# Nanobody design against a snake toxin/toxin-like domain-containing protein from Elopomorpha

Target sequence: MGSFTLTLSVLVISCYVAQALKCYHCPFNTTCDPPEVMECGYLETWCIRIAIHSMNVGGTIQRCAKEAECSGEKHLPQLVEKHCCDTDLCN

Starting nanobody, numbered sequentially like the target: QVQLVESGGGLVQAGGSLRLSCAASGSTSEIFVRGWYRQAPGKQRELVAAIIINGNINYADSVKGRFTLSRDNAKNTVYLQMNSLKPEDTAVYYCNVFRFNAYWGQGTQVTVSS

Every structure and binding outcome described here was computed, and none was measured.

Round 1. V33N/N56I changed the binder's Val33 in CDR1, which lay against target Ile52, and Asn56 in CDR2, which met target Val57. The variant was predicted to underperform the starting design, and no reliable bound structure emerged. A polar amide may have suited Ile52 poorly, but the swaps were not tested separately.

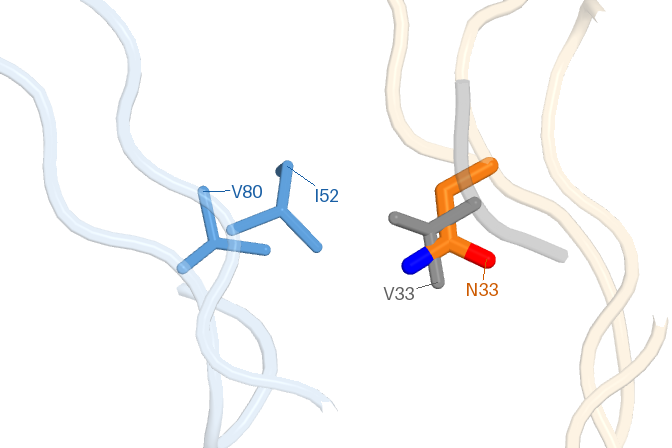
V33N beside target Ile52 and Val80, with the old side chain gray, the new one orange and target residues blue. Each close-up shows one of several predicted models, with close polar atoms joined by dashes; the text goes by what most predictions agree on, which may be fewer bonds.

Round 2. F32Y/A102P replaced Phe32 in CDR1, which contacted target Ile52 and Ile61, and Ala102 in CDR3, which grazed target His75, Leu76 and Pro77. Relative to the starting design, the pair strengthened the predicted association and was carried forward. Tyr32 kept the isoleucine contacts, while Pro102 settled against target Glu73, Leu76 and Pro77. Proline may have filled space and stiffened the loop, though this round could not apportion credit.

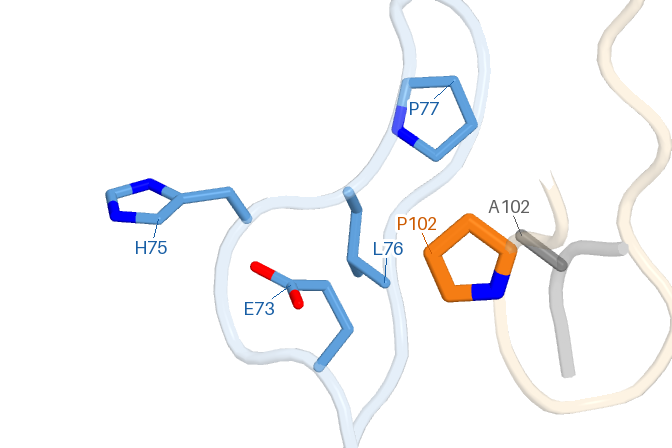
A102P with target Glu73, His75, Leu76 and Pro77.

Round 3. N101S shortened a CDR3 asparagine that hydrogen-bonded to target Lys82 and the backbone of Ala68 and Ser71. In the model, the swap appeared to impair binding and was dropped. Ser101 only brushed target Ser71, Glu73 and Lys82, probably lacking the reach and the paired donor and acceptor groups of an amide.

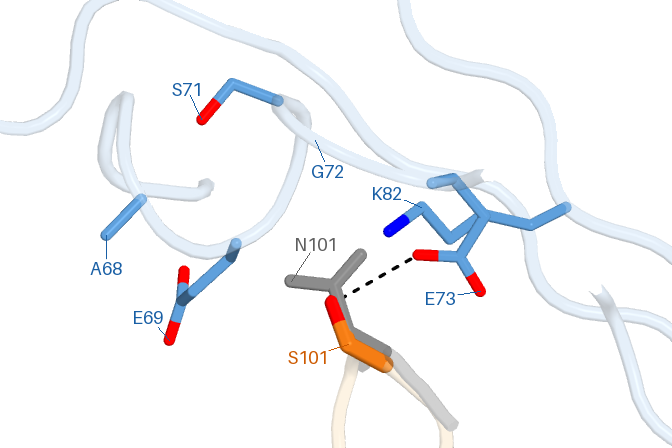
N101S with target Ala68, Ser71, Glu73 and Lys82.

Round 4. F100S removed a CDR3 ring that rested against target Ile50, Arg63 and Glu69. On this prediction, the swap made binding stronger, and it was kept. Ser100 hydrogen-bonded to Glu69 and preserved the backbone bond to target Lys82, while binder Tyr32 gained contact with Ile50. A small hydroxyl seemed to suit this charged patch better than a bulky ring.

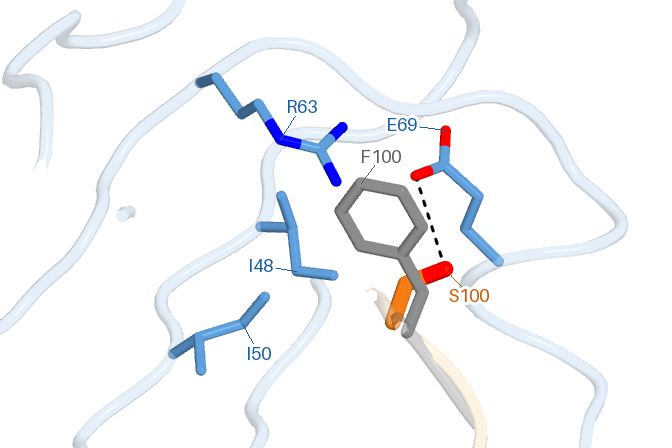
F100S with target Ile48, Ile50, Arg63 and Glu69.

Round 5. P102A restored alanine where the binder's proline touched target Glu73 and Pro77. Introducing it decreased the predicted affinity, so proline stayed. Ala102 made only glancing contacts, and binder Tyr32 lost target Ile50. This isolated a contribution from proline, plausibly through its fit and rigidity.

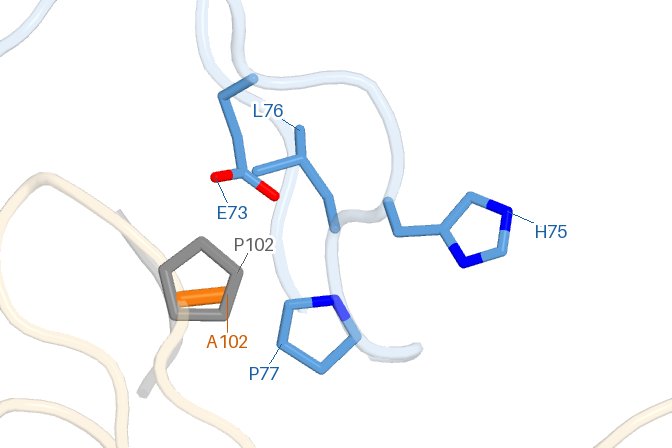
P102A with target Glu73, His75, Leu76 and Pro77.

Round 6. N58I replaced a CDR2 asparagine that hydrogen-bonded to target Ser54 and touched Leu79. The variant was predicted to outperform the best design so far and took its place. Ile58 gave up the hydrogen bond but contacted target Ser54, Val57 and Leu79, and binder Ile52 also reached Val57. Covering these largely nonpolar neighbors was apparently worth more than the bond.

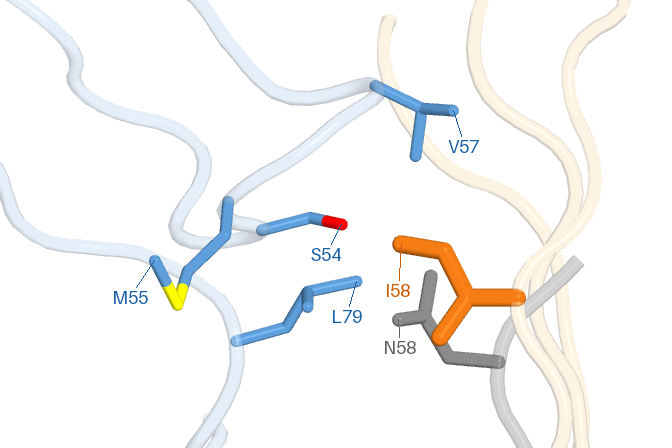
N58I with target Ser54, Met55, Val57 and Leu79.

Round 7. I52L moved the branch point of a CDR2 side chain that met target Phe28, Ile52 and Val57. Relative to the best design so far, it did not appreciably alter the predicted association and was not adopted. Leucine reached the same residues, suggesting that either aliphatic shape could serve.

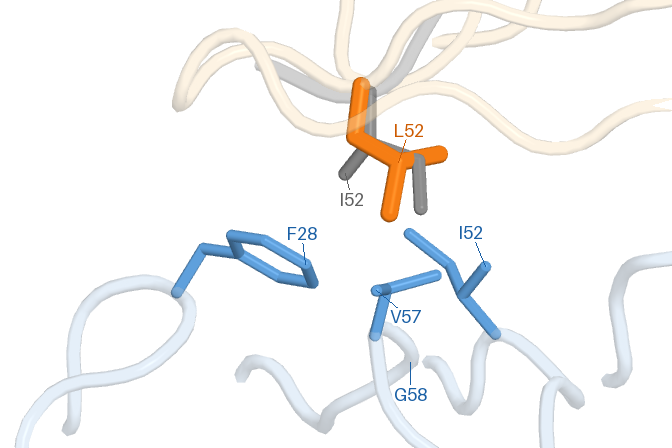
Binder I52L with target Phe28, Ile52, Val57 and Gly58.

Round 8. V33Y/I52L/N56Q/R99S spanned all three CDRs. Binder Val33 had touched target Ile52, binder Ile52 had met target Phe28, Ile52 and Val57, binder Asn56 had contacted Val57, and binder Arg99 had sat near the like-charged target Arg63. The combination appeared to enhance modeled binding, and all four swaps were carried forward. Tyr33 stretched across target Ile52, Leu79 and Val80, Leu52 kept only Phe28, Gln56 stayed on Val57, and Ser99 skimmed target Ile50. Wider hydrophobic coverage and relief of charge repulsion were both plausible causes, but neither was isolated.

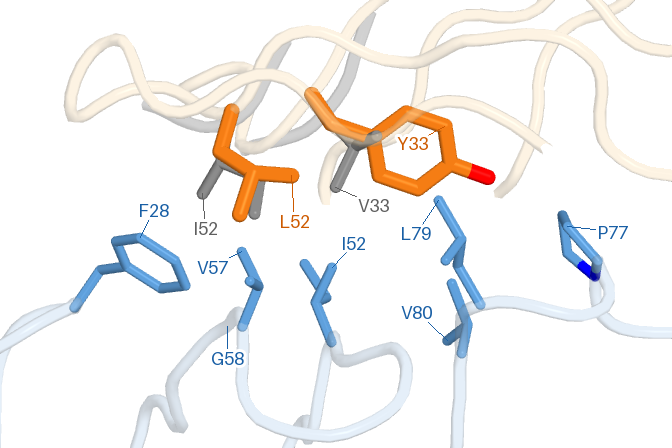
V33Y and I52L with target Phe28, Ile52, Val57, Leu79 and Val80.

Round 9. Y32F removed the hydroxyl from a binder tyrosine that by now hydrogen-bonded to target Arg63 and lay against Ile50, Ile52 and Ile61. On this prediction, binding became far weaker, and tyrosine was retained. Phe32 lost the Arg63 bond, and both it and binder Tyr33 lost target Ile52. The hydroxyl likely helped position the ring and its neighbor.

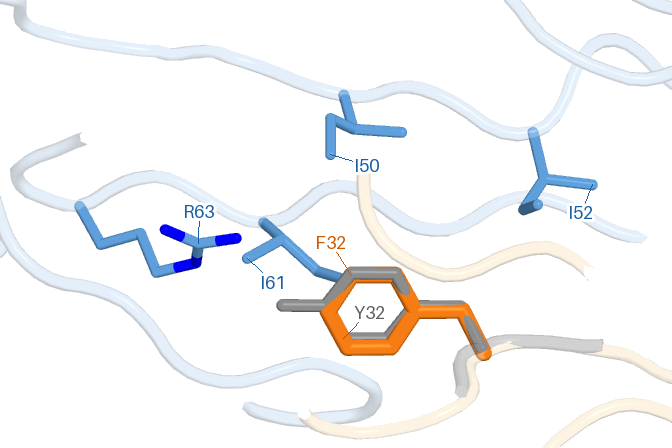
Y32F with target Ile50, Ile52, Ile61 and Arg63.

Round 10. S100F put the ring back where the binder's serine hydrogen-bonded to target Glu69. Introducing it lowered the predicted affinity, and it was discarded. Phe100 touched target Ile48, Ile50, Arg63 and Glu69, but the Glu69 hydrogen bond disappeared, as did the one between binder Tyr32 and Arg63. As in round 4, extra bulk seemed a poor exchange for polar pairing.

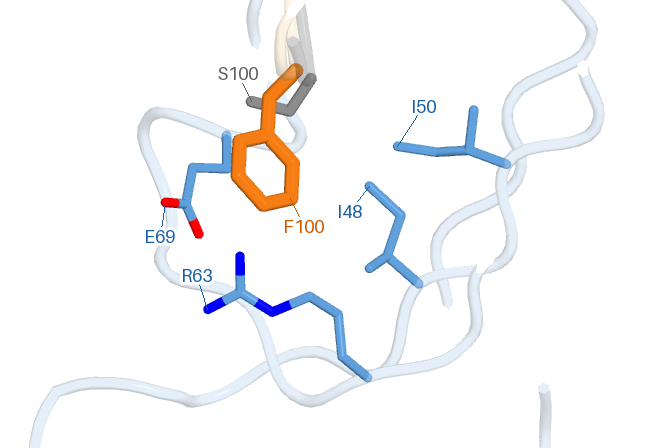
S100F with target Ile48, Ile50, Arg63 and Glu69.

Round 11. P102L placed a larger, more flexible residue where the binder's proline met target Glu73 and Pro77. The variant was predicted to fall far short of the best design so far and was set aside. Leu102 contacted target Leu76 and Pro77, but the binder's framework residues Tyr37 and Leu47 lost their hydrogen bonds to target Leu79 and Gln78, respectively. With both alanine and leucine faring worse, proline's shape probably mattered more than hydrophobicity alone.

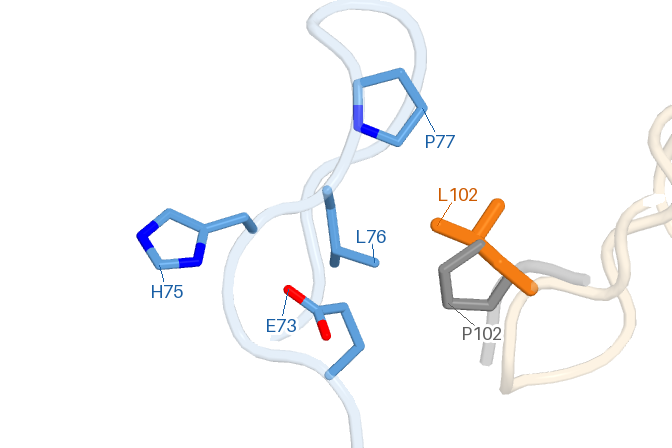
P102L with target Glu73, His75, Leu76 and Pro77.

Round 12. Y33I/I58R/F98L/P102N altered the binder's Tyr33 (on target Ile52, Leu79 and Val80), Ile58 (on Ser54 and Val57), Phe98 in CDR3 (on Ile50, Ile52 and Val80) and Pro102 (on Glu73 and Pro77). Together they greatly weakened the predicted association and were rejected. The binder could not be placed with confidence. Losing two aromatic rings and the proline while adding a charge offered several explanations, none separable from the others.

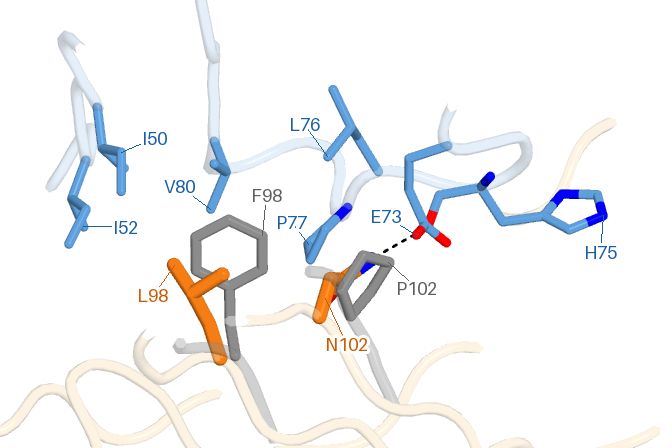
P102N and F98L with target Ile50, Ile52, Glu73, Leu76, Pro77 and Val80.

Round 13. I58E put an acid where the binder's isoleucine contacted target Ser54 and Val57. The swap appeared to impair modeled binding, so isoleucine remained. Glu58 hydrogen-bonded to Ser54 and the backbone of target Met55 but left Val57. As with asparagine earlier, hydrogen bonds here seemed not to compensate for lost nonpolar contact.

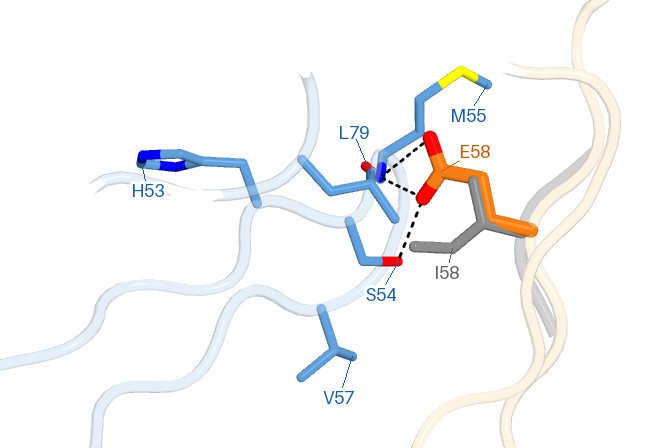
I58E with target Ser54, Met55, Val57 and Leu79.

Round 14. Y32R/S100K introduced positive charges at binder Tyr32, which bonded to target Arg63 beside the isoleucines, and Ser100, which bonded to target Glu69. On this prediction, binding was much weaker, and neither swap was kept. No dependable pose was found. Repulsion from Arg63 may have outweighed any attraction to Glu69, though losing the tyrosine could have been enough.

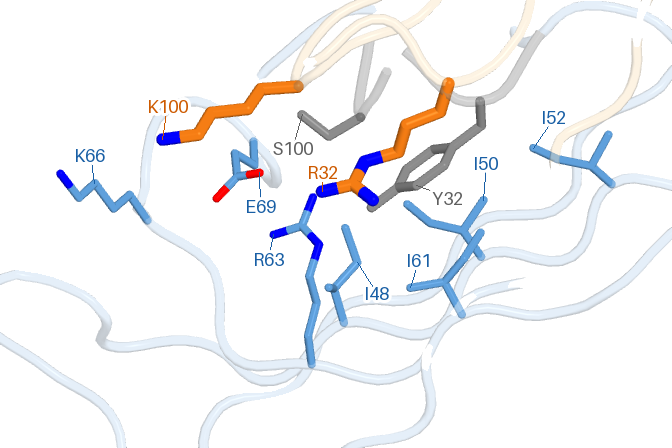
S100K and Y32R, laid onto the earlier design's pose, with target Ile50, Ile52, Ile61, Arg63, Lys66 and Glu69.

Round 15. A50D added a charge at a CDR2 alanine that lay just within reach of target Leu79. Introducing it sharply decreased the predicted affinity, and alanine stayed. Asp50 itself hardly met Leu79, but binder Tyr37 lost its contacts with target Pro77 and Gln78 and its bond to the Leu79 backbone. A carboxylate beside this nonpolar stretch may have unsettled the framework contacts.

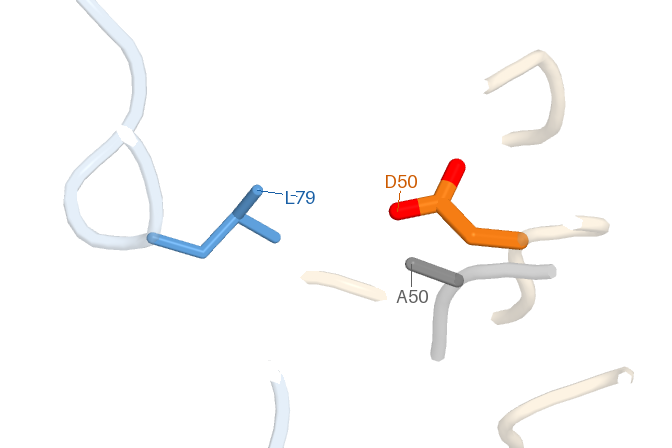
A50D with target Leu79.

Round 16. Y32D/Y33R/N96V/N101L replaced both CDR1 tyrosines, which covered the target's Ile50, Ile52, Ile61, Leu79 and Val80. It also changed binder Asn96 in CDR3, which grazed target Pro77, and Asn101, which bonded to target Lys82 and the backbone of Ala68 and Glu73. The variant was predicted to underperform the best design so far by a wide margin and was abandoned. Its placement was uncertain. Charges facing a hydrophobic surface and the loss of Asn101's bonds could each have contributed.

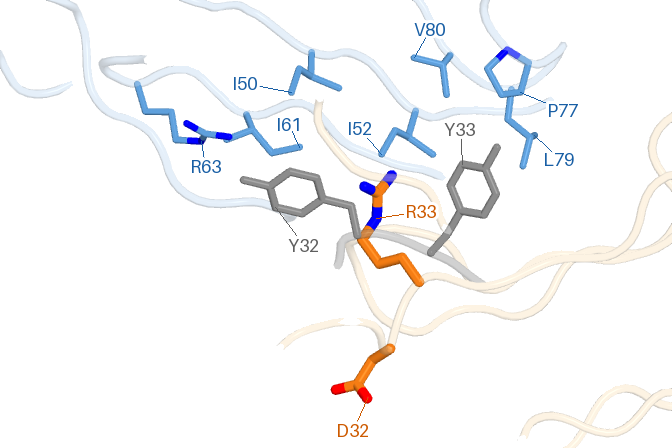
Y33R and Y32D, laid onto the earlier design's pose, with target Ile50, Ile52, Ile61, Arg63, Leu79 and Val80.

Round 17. Y32W enlarged the binder ring that contacted target Ile50, Ile52 and Ile61 and bonded to Arg63. Relative to the best design so far, it greatly weakened the predicted association and was not retained. Trp32 reached target Phe28 and kept Ile52 and Ile61, but lost Ile50 and Arg63. Like phenylalanine, it suggested that an aromatic ring without tyrosine's hydroxyl was insufficient.

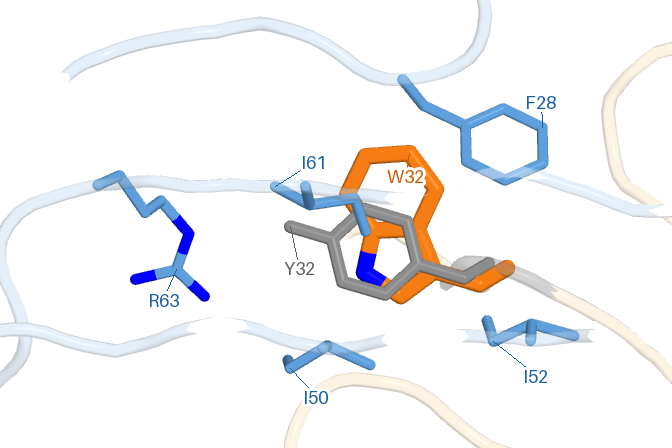
Y32W with target Phe28, Ile50, Ile52, Ile61 and Arg63.

Round 18. S29Q lengthened a CDR1 serine that made slight contact with target Arg63 and Glu69. The swap appeared to leave modeled binding essentially unaffected and was not carried forward. Gln29 only brushed Glu69, consistent with a position at the edge of the interface.

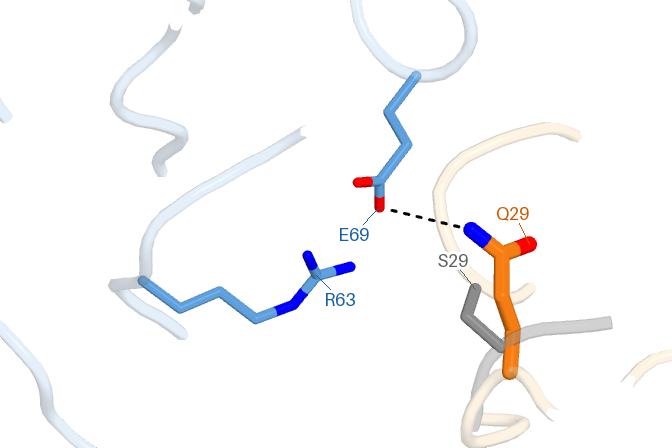
S29Q with target Arg63 and Glu69.

The best design overall came from round 8 and carried F32Y/V33Y/I52L/N56Q/N58I/R99S/F100S/A102P. It was predicted to bind far better than the starting nanobody, with a confidently modeled interface.

Final sequence: QVQLVESGGGLVQAGGSLRLSCAASGSTSEIYYRGWYRQAPGKQRELVAAILINGQIIYADSVKGRFTLSRDNAKNTVYLQMNSLKPEDTAVYYCNVFSSNPYWGQGTQVTVSS

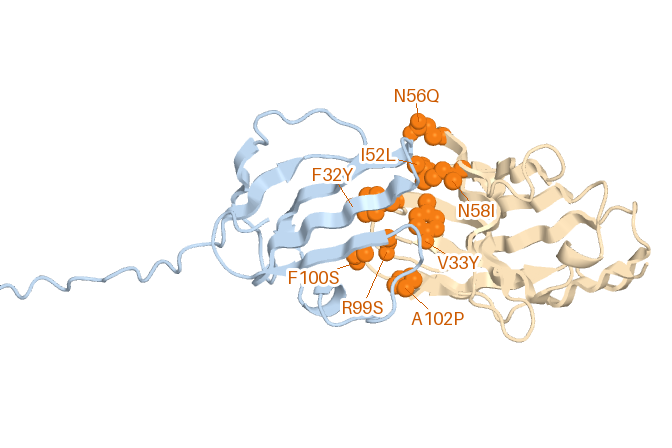
The whole final complex, with the target pale blue, the binder pale orange and side chains that differ from the start shown as orange spheres.

The predictions favored aromatic cover for the target's hydrophobic strands at Ile50, Ile52, Ile61 and Val80, supplied by binder Tyr32, Tyr33 and Phe98. The evidence was clearest for Tyr32, which also bonded to target Arg63; positions 33 and 98 were only changed in combinations. In CDR2, the models preferred isoleucine at 58, against target Val57, and accepted isoleucine or leucine at 52, against target Phe28.

In CDR3, they favored a small hydroxyl at 100 for target Glu69, asparagine at 101 for target Lys82 and nearby backbone, and proline at 102 against target Glu73 and Pro77. Framework Tyr37 and Leu47 held the target's Pro77 to Leu79 loop, and two of the largest predicted losses coincided with disturbing that grip.

The predictions argued against acids at binder positions 50 and 58, phenylalanine at 100, and replacing Tyr32, Asn101 or Pro102. More tentatively, they also disfavored positive charge near target Arg63.